# A minibinder against a STAS/SEC14 domain-containing protein from Pseudomonadota

Target sequence: MDYQLTLVEKPGYLHAIATGSNSRETVALYLMQGLKECEARGCRRVLIESRLEGPRLPPWDTFEIASWHARLDQGIFDAIAYVDAKAPADMLDFVENVTSSRGLPLRVFPSAAAAEQWLASTLDEANAPPAMTGQNA

Starting binder sequence: RLAALLALVRRAESTPDTFVVSDGDSVFLFRPENADDFIATDVSDDGVDVATITREEYESFRRFLLRARQ

Computed backbone of the complex, before any changes:
């Protein structure tokens, strides 16, 4: 088990960068640590950037981790941006579909720059004057 | 072991609306459960894992599996 999570506080979100070895265990651990760190700071918007080295998880493990992540973060976040430059596009698309279908506000991006642009756009919505009480969804 | 997996694949392929793919270590089977859901099965030397997934999850899972075979 060998990973490190580096946290950078940004205007309106927390940037969490994972380095070390990619495995089912390290992925689960850094996601849990990221949640705890965001809760400790009262932060509901996060950019998760994986820079873990080694092969990406097999398909069934990827499904189980994505499903588990959606349960872990229920109701905690307003926005989660996820970046993993080593992951194939089809894997990222699958991760996004599983998490979104289970109610997690997560989007995947090919780069941190793209993720930051998305986070900035959702911050404007959070700062907009309150609309009427029409919050159906 | 291989013969058992091949027999499973052949039986699954004769079942209507079943999609089957192998990545060398596992045989994955997907079949519709109802209008909105699929049953996903992962059969490997370690055992059998089963989950219910949505149609959108199935479509992206299938694409991921086909790329991940290598």

All structures and outcomes here were predicted rather than measured, and real binding may differ.

## The hydrophobic surface around target W60 and F94

Round 1 changed the binder with A40V in strand 3 and F61H in helix 2, and predicted binding was far weaker than at the start. A40 had touched target W60, while F61 had lain against target P59, W60, F63 and F94. The variant could not be placed reliably. A more polar ring may have suited this greasy surface badly, or valine may have crowded the tryptophan.

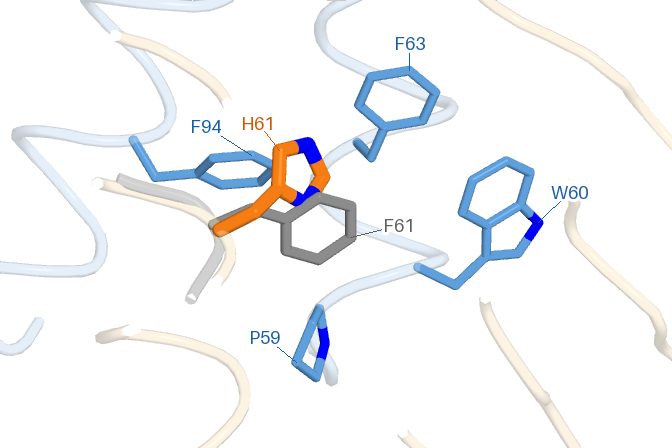
F61H, with the old side chain in gray, the new one in orange and target P59, W60, F63 and F94 in blue. Each close-up shows one of several predicted models, with close polar atoms joined by dashes; the text goes by what most predictions agree on, which may be fewer bonds.

In round 2, F64N in helix 2 made a much poorer predicted binder. F64 had nestled among target P59, T62, D90, M91 and F94, and no dependable complex emerged with asparagine. A small polar amide probably could not cover this largely nonpolar patch. The starting design remained the running best.

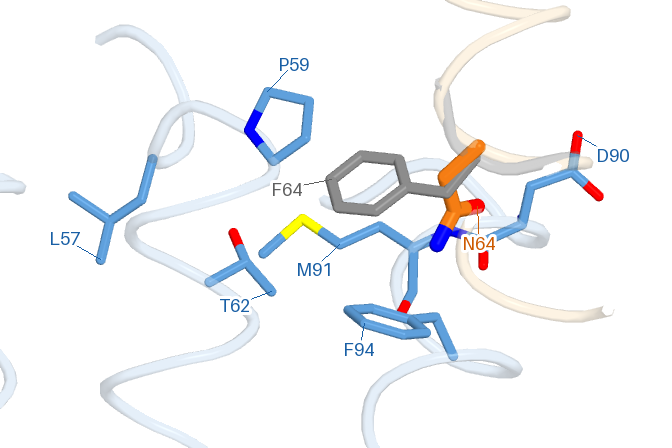
F64N, overlaid on the earlier design's pose, with target P59, T62, D90, M91 and F94.

Round 3 made D49R in strand 4, and the modelled interaction got stronger. The aspartate had sat near the similarly charged target E64. Arginine kept the contact with target W60 and formed salt bridges to target D61 and E64. Turning repulsion into attraction apparently outweighed its closeness to the positive target R24. This design became the running best.

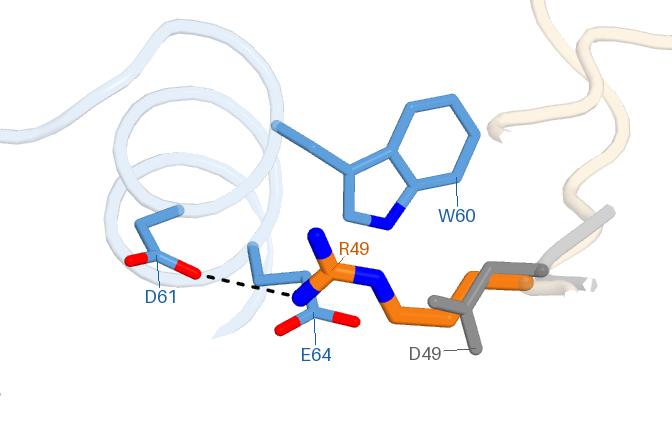
D49R beside target W60, D61 and E64.

Round 4 paired D42S in strand 3 with E56Q in helix 2, leaving predicted binding about the same. Serine still touched target W60, and glutamine hydrogen-bonded to target N97, which the glutamate had only grazed. Binder R49 also no longer lay near target R24. These seemingly helpful shifts brought no clear gain, and neither change was kept.

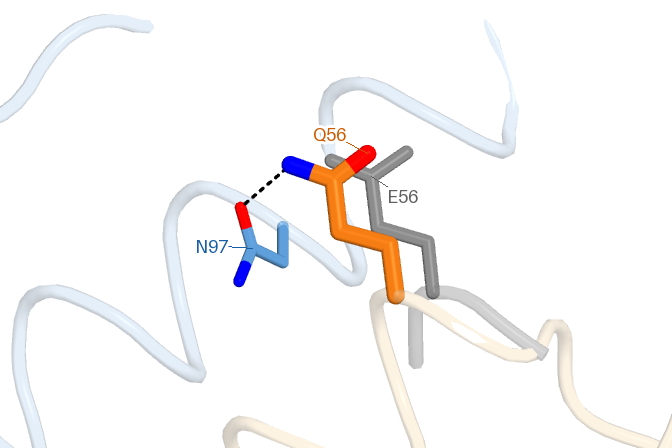
E56Q next to target N97.

R49Y and F64M, in round 5, were predicted to impair binding severely. Tyrosine removed the charge that had paired with target D61 and E64, and methionine put a flexible chain where a ring had met target M91 and F94. With the binder's placement uncertain, either loss could have been responsible.

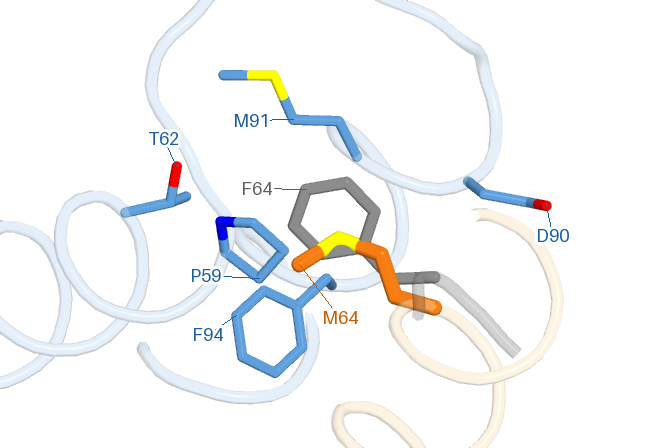
F64M among target P59, T62, D90, M91 and F94.

Round 6 tried A40S alone, which left the design far less likely to bind, by the model. Alanine's methyl group had rested on target W60, and the serine variant found no convincing fit. Even one added hydroxyl may be costly where it is shielded from water without a hydrogen-bond partner.

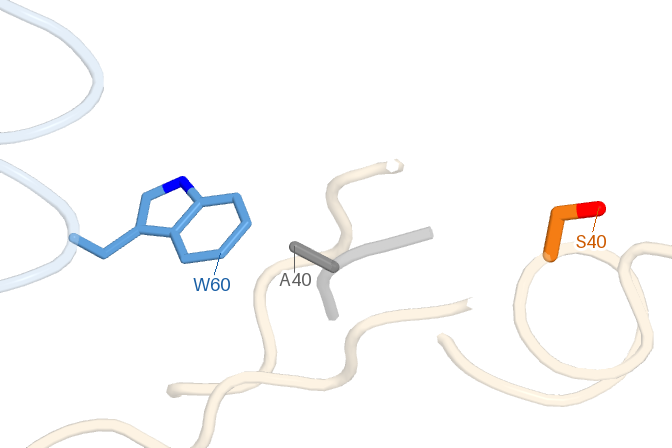
A40S, superimposed on the earlier design's pose, with target W60.

## Helix 2, strand 4 and the target surface around D90 and N97

In round 7, R67W in helix 2 made little difference to predicted binding. The arginine's salt bridge to target D90 gave way to tryptophan packing against target P88, and binder A68 reached target P59. New packing may have offset the lost charge pair. The change was not adopted.

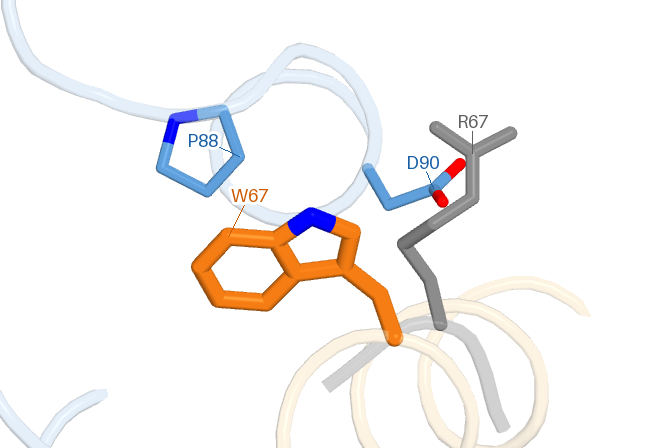
R67W with target P88 and D90.

Round 8 combined T52R in strand 4 with L65M in helix 2, and the modelled interaction got much weaker. Position 52 only brushed target R102 before and after, methionine met target P59 as leucine had, and binder A68 also came to touch that proline. These contacts did not explain the drop.

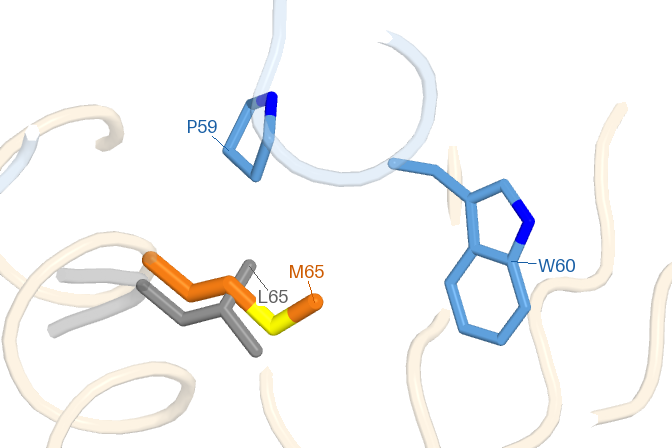
L65M near target P59 and W60.

Round 9 introduced F64Y and L65Y, giving a far poorer predicted binder. Both original residues had leaned on target P59, with F64 also reaching target M91 and F94. No trustworthy arrangement was found for the two tyrosines. A buried hydroxyl at 64 or excess bulk at 65 could have spoiled the fit.

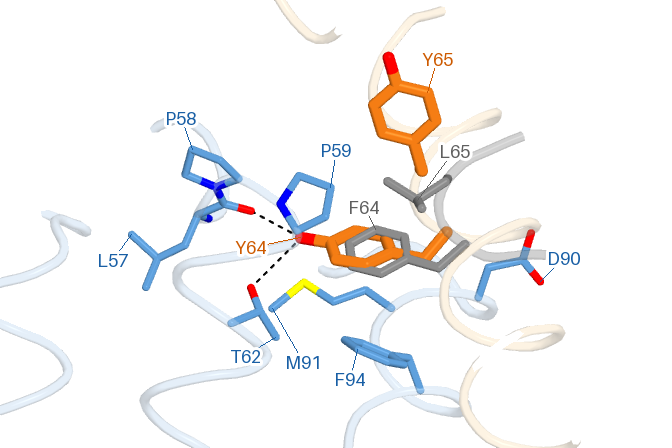
F64Y and L65Y with target residues including P59, T62, D90, M91 and F94.

With I53W in strand 4 and S60Q in helix 2, predicted binding in round 10 was much weaker. I53 had touched target F63, while S60 had fitted against target F94 and hydrogen-bonded to target N97. Both replacements were larger, so crowding was plausible, though the complex was too uncertain to show it.

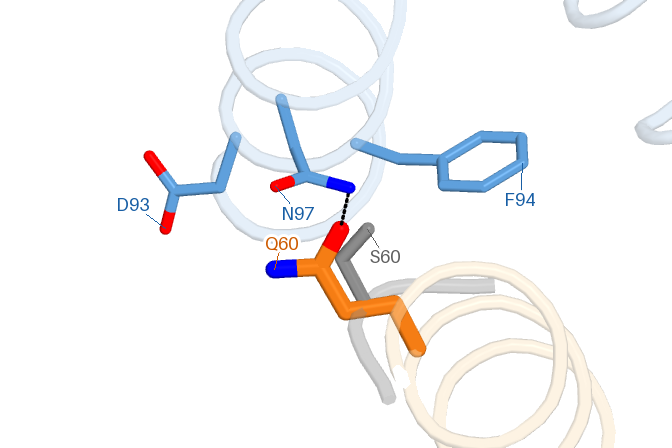
S60Q facing target D93, F94 and N97.

Round 11 brought R49M together with F64N, and the design was far less likely to bind, by the model. No reliable pose emerged. Methionine could not replace the salt bridges to target D61 and E64, but losing the ring against target F94 was probably enough, since F64N alone had also caused a large drop.

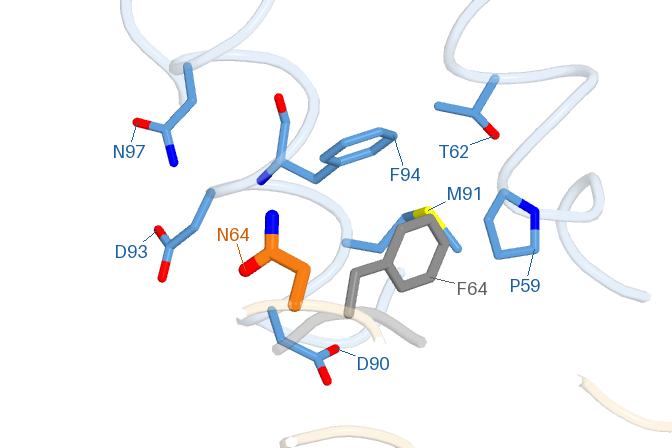
F64N amid target residues including P59, T62, M91 and F94.

In round 12, E57L and R67G, both in helix 2, were predicted to impair binding. Leucine lay against target F94, N97 and V98 but lacked the glutamate's hydrogen bond to target S101 and salt bridge to target R102. Glycine gave up the bridge to target D90 and may also have loosened the helix.

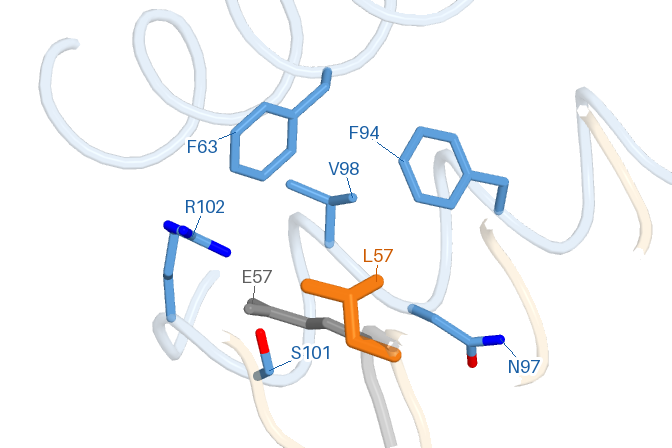
E57L with target F94, N97, V98, S101 and R102.

Round 13 tested R67K, and the modelled interaction was essentially unchanged. Lysine preserved both the packing and the salt bridge with target D90, as suits another long, positive side chain. The running best still carried only D49R.

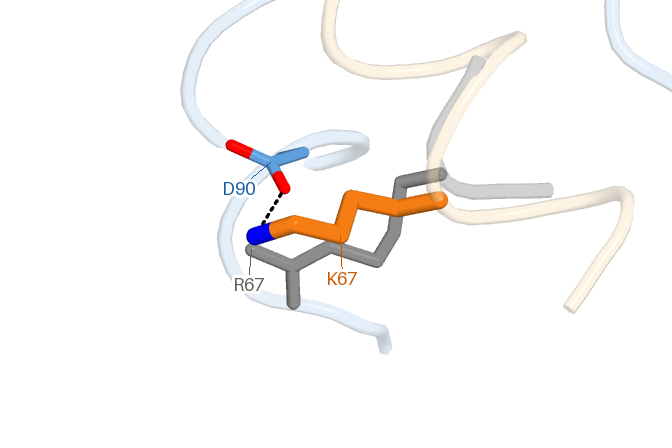
R67K opposite target D90.

Round 14 made E56R and F64W in helix 2, and predicted binding was stronger. Arginine settled against target N97, which glutamate had scarcely reached. Tryptophan kept phenylalanine's target partners, P59, T62, D90, M91 and F94, perhaps covering them more fully. Nearby contacts shifted: binder S60 met target D93 and binder R63 met target D90, while binder F61 left target F63. Neither change could be credited alone, and both entered the running best.

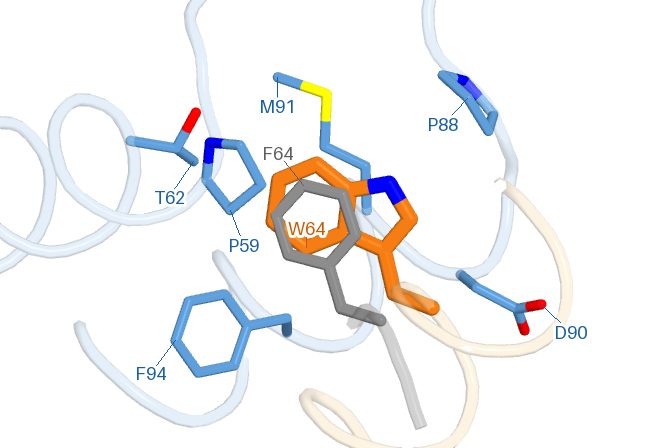
F64W surrounded by target P59, T62, P88, D90, M91 and F94.

T54N in strand 4 and E59L in helix 2 gave a better predicted binder in round 15. Threonine had only skimmed target S101, whereas asparagine hydrogen-bonded to it, and binder E57 lost its own bond to that serine. Binder position 59 made no lasting target contact either way. The new bond may have helped, but an indirect effect of leucine remained possible. Both changes were carried forward.

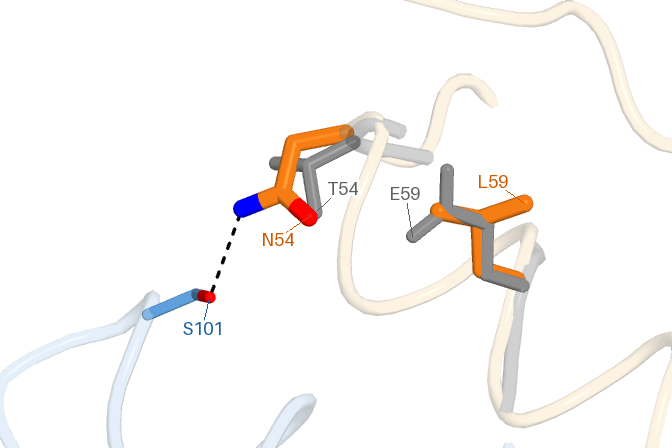
T54N and E59L, shown with target S101.

## Strand 3 and the edges of the interface

Round 16 joined A40K with R67E, and the modelled interaction got far weaker. Lysine lost alanine's contact with target W60, and binder D42 and F61 also parted from that tryptophan, although binder S26 reached it. Glutamate turned the salt bridge with target D90 into a meeting of negative charges. Disturbed packing and repulsion could each have contributed.

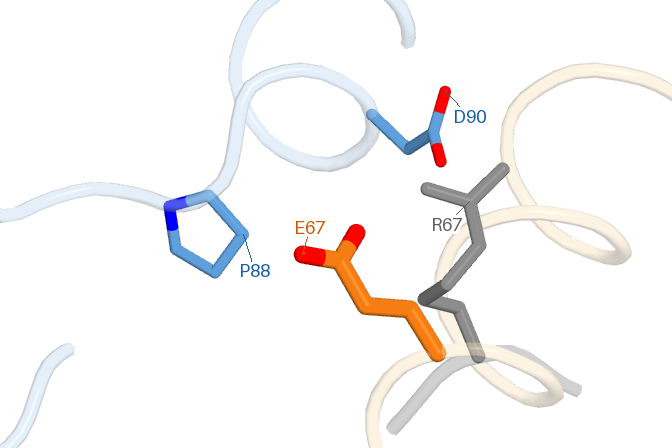
R67E near target P88 and D90.

In round 17, D42E in strand 3 and S44T in the adjoining loop left predicted binding about level. Glutamate touched target W60 as aspartate had, and position 44 had no consistent target partner before or after. Binder R49 added packing against target E64, without evident benefit. Neither change was retained.

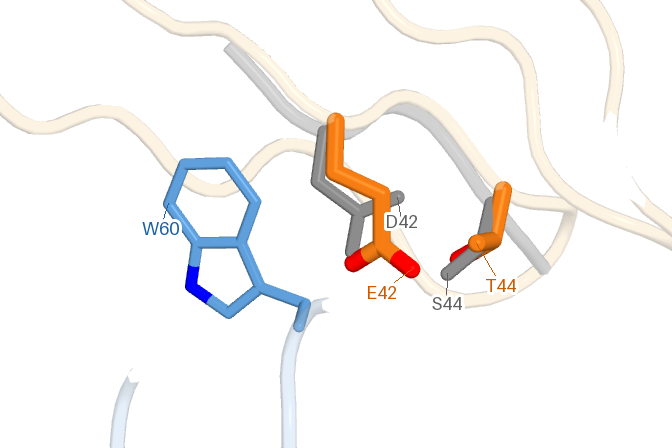
D42E and S44T, shown with target W60.

Round 18 made D42E alone, and the design was about as likely to bind as the running best, by the model. The contact with target W60 persisted and binder R49 again pressed against target E64, while binder R56 lost a backbone hydrogen bond to target N97. The longer acid seemed tolerated but was not kept.

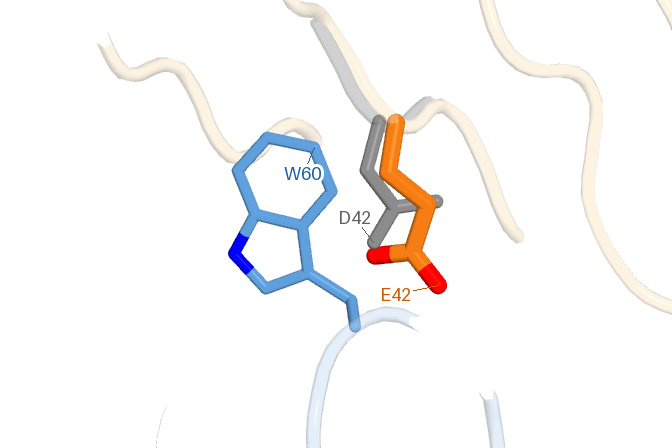
D42E alongside target W60.

## The whole interface

The best design overall came from round 15. It carried D49R, T54N, E56R, E59L and F64W, and was a far better predicted binder than the start.

Final binder sequence: RLAALLALVRRAESTPDTFVVSDGDSVFLFRPENADDFIATDVSDDGVRVATINRREYLSFRRWLLRARQ

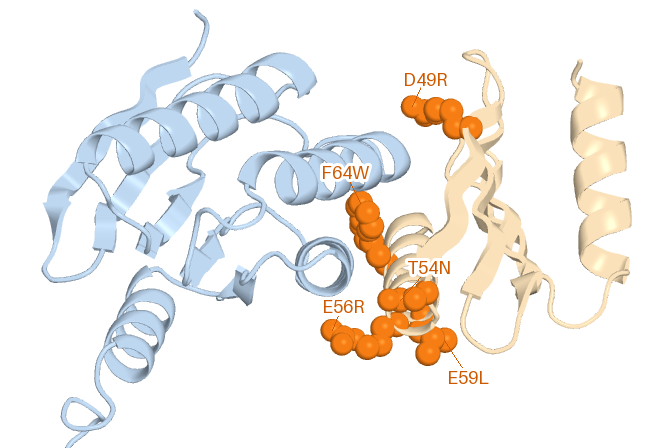
The final complex, with the target in pale blue, the binder in pale orange and side chains that differ from the start as orange spheres.

The predictions favored a close-fitting nonpolar center. In the binder, that meant a large aromatic residue, phenylalanine or tryptophan, at 64 against target P59, M91 and F94, and a small nonpolar alanine at 40 against target W60. Binder F28, A51, I53, F61 and L65 completed this surface, though none was tested alone.

Around that center, they favored complementary polar groups, most clearly arginine at binder 49 facing target D61 and E64. The best design also set binder E57 against target R102, binder N54 against target S101, and binder R56 and the small S60 against target N97, although these positions were changed only in pairs. Binder 42 and 67 were more forgiving, with the former accepting glutamate and the latter lysine or tryptophan.

The predictions argued most directly against small polar residues at binder 40 and 64. Paired changes also suggested avoiding extra bulk at 40, 53, 60 and 65, more polar rings at 61 and 64, and a negative charge facing target D90.